Side-chain changes in a minibinder against an Imm27 family immunity protein

The target was an Imm27 family immunity protein from an unclassified Shimia, possibly a single domain of it.

Target sequence: MTNSPKKPLAGSWVKQGSSIVADQTELEIERRMREDLQQVSASDDGWDRLLVDPLDGTYWELTFPQSQMHGGGPKLLSPVPLILAQTKYGL

Starting binder sequence: SNEEDLEFVKELLKELEKEFEEAIKNKDPEKLKEKVEEMNKEIKDRLGIKIEERYDSSDEDLKDIFIFAEFYNNYYVMFKLLYEILKEQ

Computed backbone of the complex, before any changes:
Amino acid sequence: MTNSPKKPLAGSWVKQGSSIVADQTELEIERRMREDLQQVSASDDGWDRLLVDPLDGTYWELTFPQSQMHGGGPKLLSPVPLILAQTKYGL
Amino acid sequence: SNEEDLEFVKELLKELEKEFEEAIKNKDPEKLKEKVEEMNKEIKDRLGIKIEERYDSSDEDLKDIFIFAEFYNNYYVMFKLLYEILKEQ
């Protein structure tokens, strides 16, 4: 198993003045989801997602660590090893 | 007082959970959206904090159970964050 040199992106929501807004990391996660990454699978319940960066073949997992249930809240985008992609997502 | 504001947000969290359960039971996701709009107004009126609309969803989209659950969880996490912000003041 090869660990990626890339780091997880942990999004957050923060108070800015009189508003609660996405921080820069949350916005970057959203941009990468829209522009850079391709979803290739989802967990059995459909909420966690496996994506690939087509430029370098790195696998990434999208989860919602702050949610009470599934989905919602700030996102966590983490590089994941192939073994996790195979076992959790059926690659 | 800060203690009163903390209790206000705690009660909003309880009410949000109850309204989510009722909306599922009654198959009426628009009712939860209406309640959240009321809660957002109460938060702004009482605390001066605007909840950004990026977390909103259309009535038609809320008929999808996954979108509805995500809508609920977004607001739950938002109100919980508000509670934590107030607690640290």

All structures and outcomes here came from a prediction model, not from measurement, and real binding may differ.

The first mutant changed the binder's isoleucine 51 to phenylalanine and phenylalanine 66 to glutamate. Ile51, in a loop, grazed target Ile20, while Phe66, in the fourth helix, lay against target Trp47. With these changes, the binder was predicted to bind much less tightly. It could not be placed reliably, leaving the cause unclear. The starting design remained the parent, the best design so far.

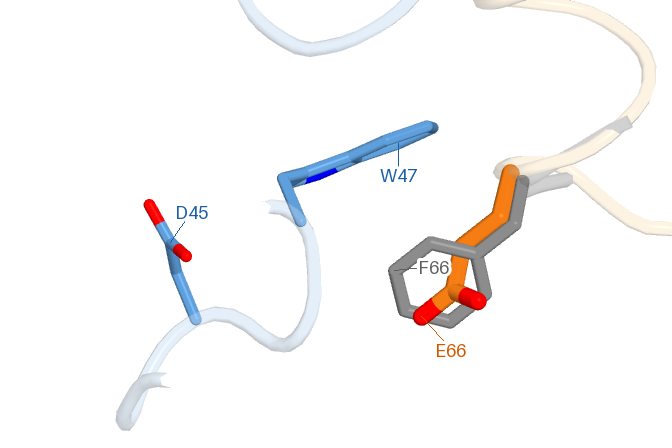
Phenylalanine 66 to glutamate on the parent's pose near target Asp45 and Trp47, with the old side chain gray, the new one orange and target residues blue. Dashes in these pictures mark polar contacts in a single prediction; the text counts only contacts that most of the models share.

Next came tyrosine 76 to lysine and methionine 78 to leucine, both in the fourth helix. Tyr76 touched target Gln68, and Met78 touched target Trp13 and Ile20. The binder ended up binding worse in the model and was set aside. Its position was uncertain, and either change could have been responsible.

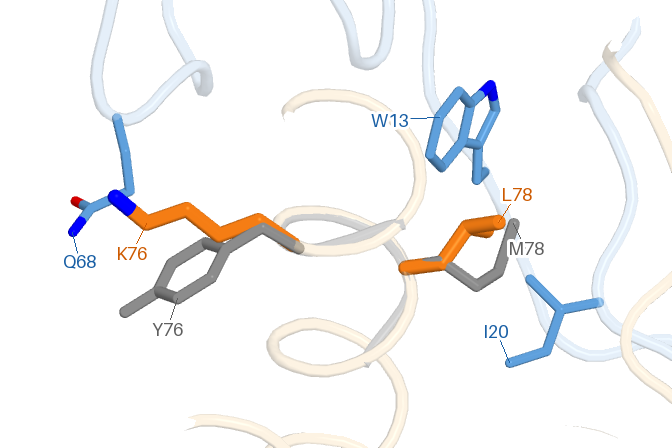
Tyrosine 76 to lysine and methionine 78 to leucine on the parent's pose, with target Trp13, Ile20 and Gln68.

The third mutant changed isoleucine 51 to valine and tyrosine 76 to arginine, revisiting the contacts with target Ile20 and Gln68. Its predicted grip was far worse, with no dependable placement, so the parent stayed. Position 76 may prefer a ring to a positive chain, though neither replacement was tested alone.

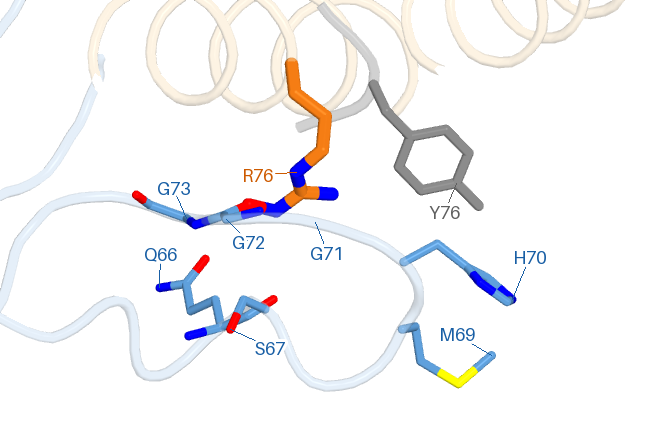
Tyrosine 76 to arginine, with target Gln66, Met69 and His70.

The fourth mutant changed alanine 69 to asparagine, valine 77 to serine and methionine 78 to lysine. On the target, Ala69 touched Trp47, Val77 touched Trp13, Gln66 and Gly73, and Met78 touched Trp13 and Ile20. These changes greatly helped predicted binding and made a new parent. Asn69 hydrogen-bonded to the backbone of target Asp45 and Gly46, Ser77 hydrogen-bonded to target Trp13, and Lys78 kept methionine's partners. The binder also shifted, taking its Tyr55 off target Trp13. The new hydrogen bonds plausibly anchored the helix, but no single change could be credited.

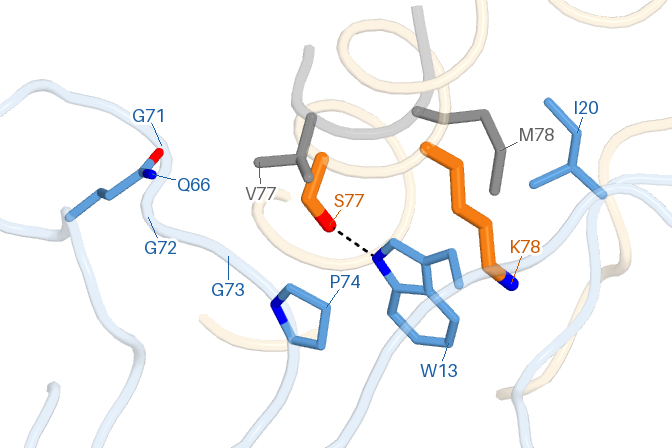
Valine 77 to serine and methionine 78 to lysine, with target Trp13, Ile20 and Gly73.

Tyrosine 55 to glutamine was then paired with tyrosine 72 to aspartate. Loop residue Tyr55 now hydrogen-bonded to target Lys75, and helix residue Tyr72 leaned on and hydrogen-bonded to target His70. The binder appeared much weaker in the prediction and was dropped. No trustworthy complex emerged, perhaps because smaller side chains could not span the same gaps.

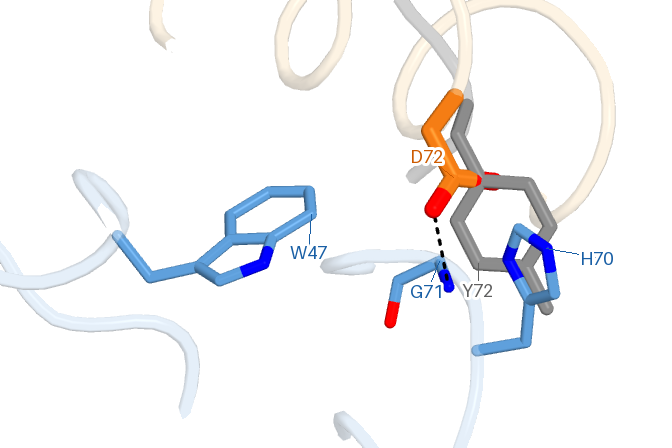
Tyrosine 72 to aspartate, with target Trp47, His70 and Gly71.

The sixth mutant changed only phenylalanine 66 to glutamine. Since the shift, the ring had rested on target Ala42, Gly46 and Arg49. The binder was expected to bind about as well as before, and the parent was kept. Gln66 hydrogen-bonded to target Gln39 and Arg49, while some contacts elsewhere were lost. Polar bonds could apparently stand in for the ring.

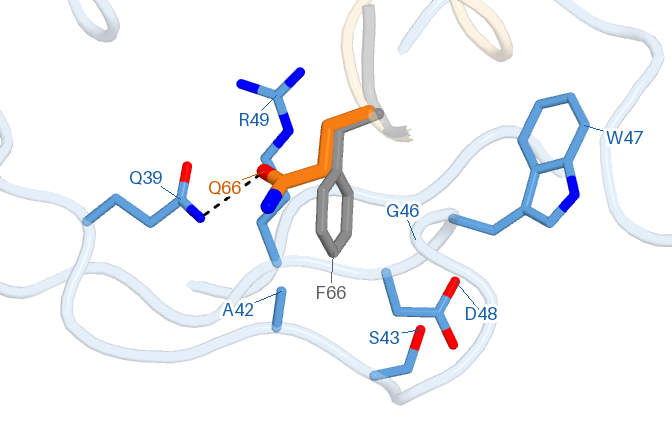
Phenylalanine 66 to glutamine, with target Gln39, Gly46 and Arg49.

Arginine 54 to leucine came next, with asparagine 69 to alanine. Loop residue Arg54 formed a salt bridge with target Glu30, and Asn69 bonded to the backbone of target Asp45 and Gly46. This binder's modelled grip was far worse, and it was discarded. Its placement was unreliable, and nonpolar replacements could have supplied neither interaction.

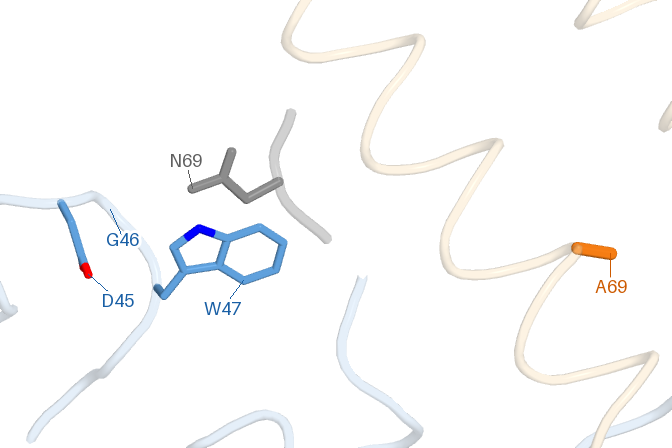
Asparagine 69 to alanine on the parent's pose, with target Asp45, Gly46 and Trp47.

The eighth mutant changed phenylalanine 66 to aspartate and asparagine 69 to lysine, both facing the target's loop around Gly46. The pair badly hurt predicted binding and was not kept. Asp66 only brushed target Gly46 and Arg49, and Lys69 touched target Trp47 without asparagine's backbone bonds. The helix had probably lost much of its hold on this loop.

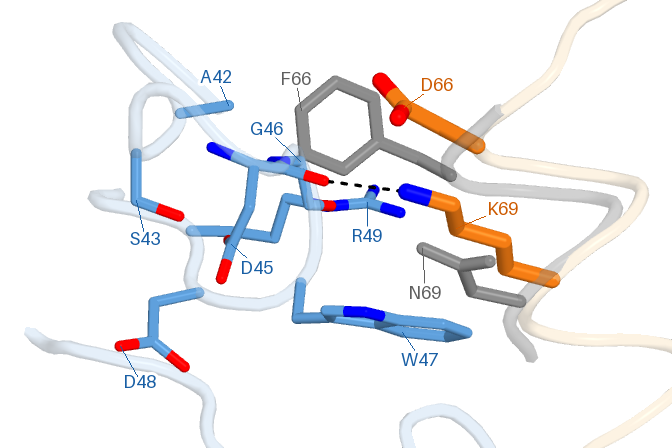
Phenylalanine 66 to aspartate and asparagine 69 to lysine, with target Gly46, Trp47 and Arg49.

Phenylalanine 66 to arginine then replaced the ring lying on target Ala42, Gly46 and Arg49. With this change, the binder was computed to bind far less tightly, so the parent stood. The model could not settle on a placement. Repulsion from the positive target Arg49 was a likely reason.

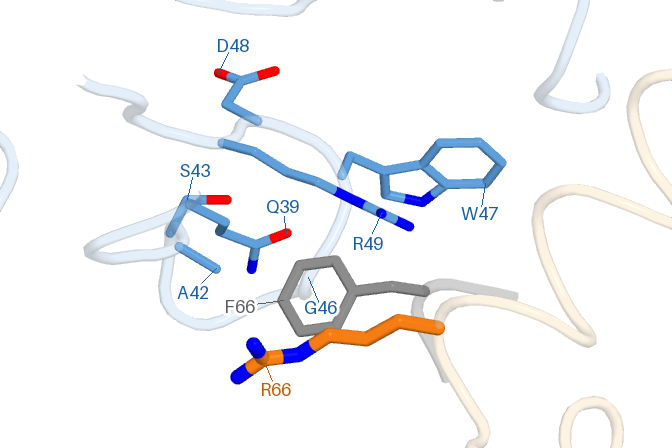
Phenylalanine 66 to arginine, with target Ala42, Gly46 and Arg49.

The tenth mutant changed asparagine 73 to alanine. This helix residue touched target Trp47 and Phe64 and hydrogen-bonded to the backbone of target Gly73. The binder ended up binding better in the model and became the parent. Ala73 kept both aromatic neighbours and also met target Gly72, while binder Asn74 gained contact with target Trp13. A small, nonpolar, helix-favoring residue probably suited this spot well enough to outweigh the lost hydrogen bond.

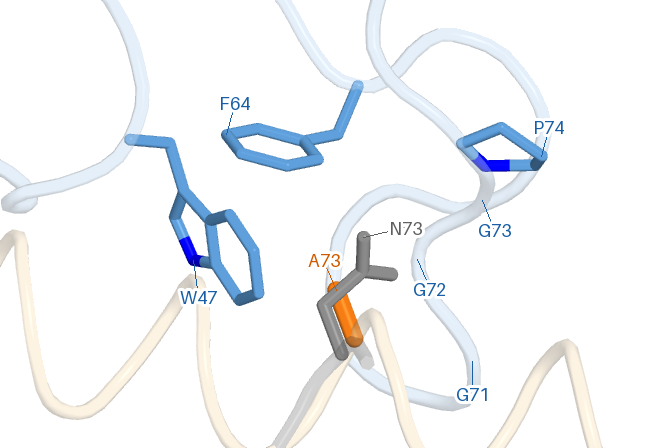
Asparagine 73 to alanine, with target Trp47, Phe64 and Gly72.

Arginine 54 to valine was tried alone. The arginine lay along target Leu27 and paired with target Glu30. The predicted grip was far worse, with no convincing placement, and the change was dropped. Both valine and the earlier leucine lacked arginine's reach and charge, suggesting that these mattered.

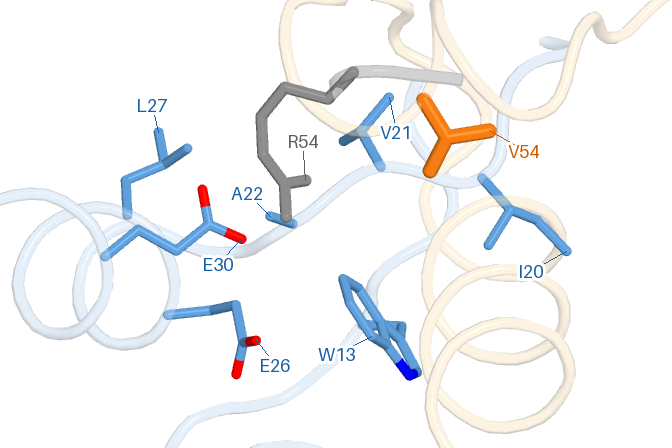
Arginine 54 to valine on the parent's pose, with target Leu27 and Glu30.

The twelfth mutant changed phenylalanine 66 to serine, leucine 81 to aspartate and isoleucine 85 to glutamate. Phe66 covered target Ala42, Gly46, Trp47 and Arg49. Further along the helix, Leu81 touched target Trp13 and Val14, and Ile85 touched target Lys15. The changes sharply hurt modelled binding and were not kept. The binder's position was uncertain, possibly because charged groups had replaced nonpolar contacts with the target's strand.

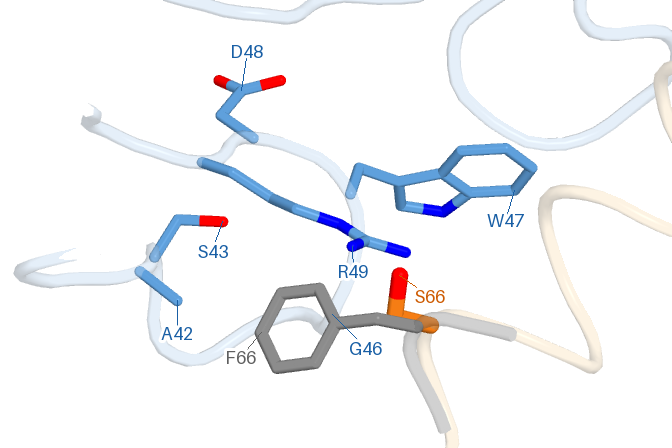
Phenylalanine 66 to serine on the parent's pose, with target Gly46, Trp47 and Arg49.

Next were lysine 50 to asparagine, tyrosine 72 to tryptophan and lysine 78 to tryptophan. Loop residue Lys50 touched target Ser19 and paired its backbone with target Ser18 and Ile20. Tyr72 touched target His70, and Lys78 touched target Trp13 and Ile20. The binder was predicted to bind much less tightly, and the parent remained. No reliable complex formed, and crowding by the tryptophans was one possible cause.

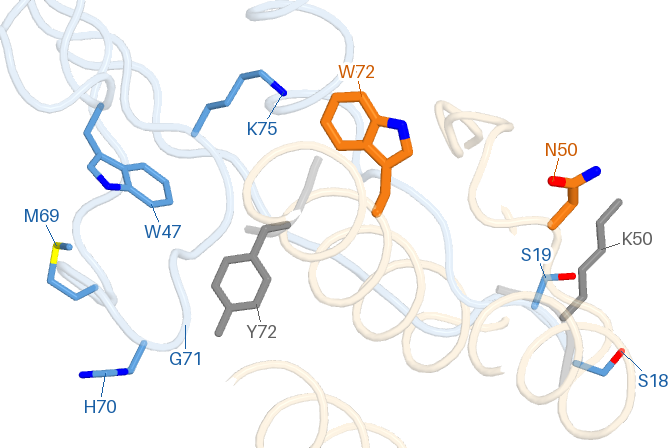
Lysine 50 to asparagine and tyrosine 72 to tryptophan on the parent's pose, with target Ser18, Ser19 and His70.

The fourteenth mutant combined phenylalanine 66 to serine with isoleucine 67 to glutamate. Phe66 lay on target Ala42, Gly46, Trp47 and Arg49, and its neighbour Ile67 just reached that arginine. The binder ended up with better predicted binding and became the parent. Ser66 hydrogen-bonded to the backbone of target Gly46 and, through its own backbone, to target Arg49, with which Glu67 formed a salt bridge. The pair probably complemented this positive patch. Serine's presence here also suggested that the twelfth mutant had suffered from its other changes.

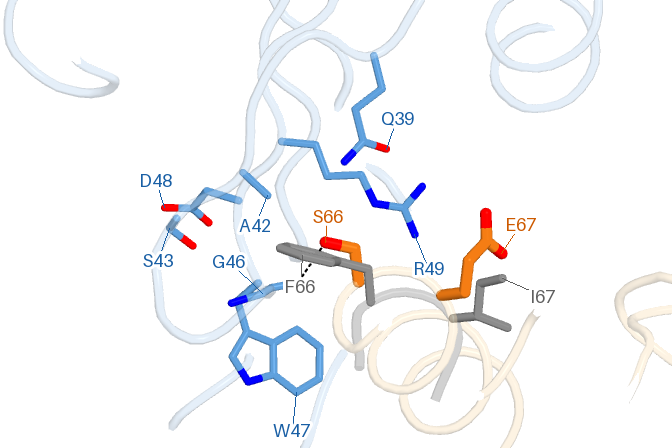
Phenylalanine 66 to serine and isoleucine 67 to glutamate, with target Gly46 and Arg49.

Another mutant changed isoleucine 51 to leucine, arginine 54 to valine and asparagine 74 to aspartate. Ile51 touched target Ile20, Arg54 now sat near the like-charged target Lys75, and Asn74 touched target Trp13. Its computed grip was far worse, its placement was doubtful, and it was discarded. Valine 54 had already been costly alone, although arginine's contacts in this parent did not explain its value.

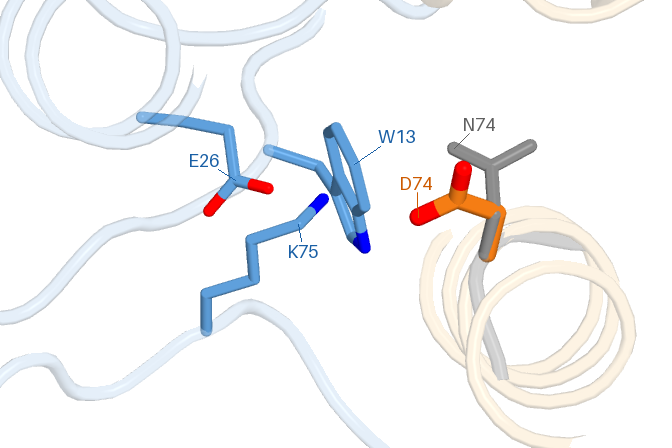
Asparagine 74 to aspartate on the parent's pose, with target Trp13, Glu26 and Lys75.

Isoleucine 49 to glutamate altered a loop residue resting on target Ser18 and Ile20. The change severely hurt predicted binding and was not kept. The binder could not be positioned with confidence, probably because a charge suited the nonpolar target Ile20 poorly.

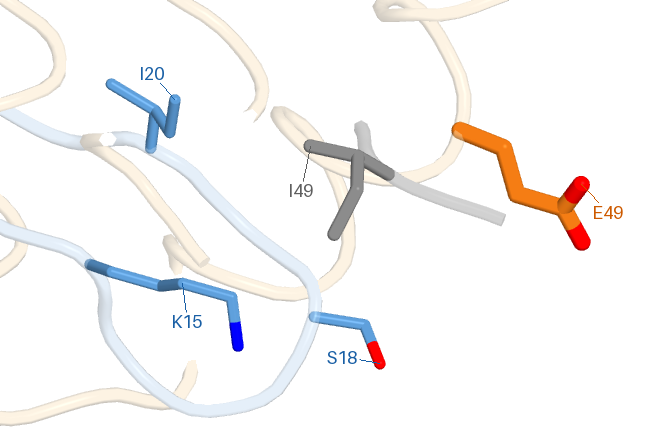
Isoleucine 49 to glutamate on the parent's pose, with target Lys15, Ser18 and Ile20.

The fourteenth mutant was the best overall, with a confidently modelled interface and far better predicted binding than the start. It carried Ser66, Glu67, Asn69, Ala73, Ser77 and Lys78.

Final binder sequence: SNEEDLEFVKELLKELEKEFEEAIKNKDPEKLKEKVEEMNKEIKDRLGIKIEERYDSSDEDLKDISEFNEFYANYYSKFKLLYEILKEQ

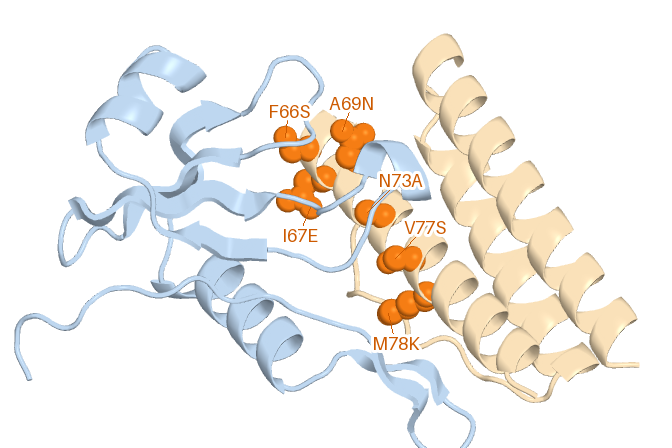
The final complex, with the target pale blue, the binder pale orange and side chains that differ from the start as orange spheres.

For this target, the predictions favored a helix with small or polar residues at close contacts. Binder position 73 suited alanine against target Trp47 and Phe64. Ser66 and Asn69 bonded to the target backbone around Gly46, Ser77 bonded to target Trp13, and Glu67 and Glu70 met the charge of target Arg49. Binder Lys78, Leu81, Leu82 and Ile85 covered target Trp13, Val14, Lys15 and Ile20, while the backbone of binder residues 50 and 52 paired with the target around Ile20.

The predictions also favored keeping the binder's nonpolar Ile49 and its long, positive Arg54. The clearest things to avoid were glutamate at 49, valine at 54 and arginine at 66, each costly alone. Keeping Ile51, Tyr72 and Tyr76 also looked prudent, though they were only ever replaced alongside other changes.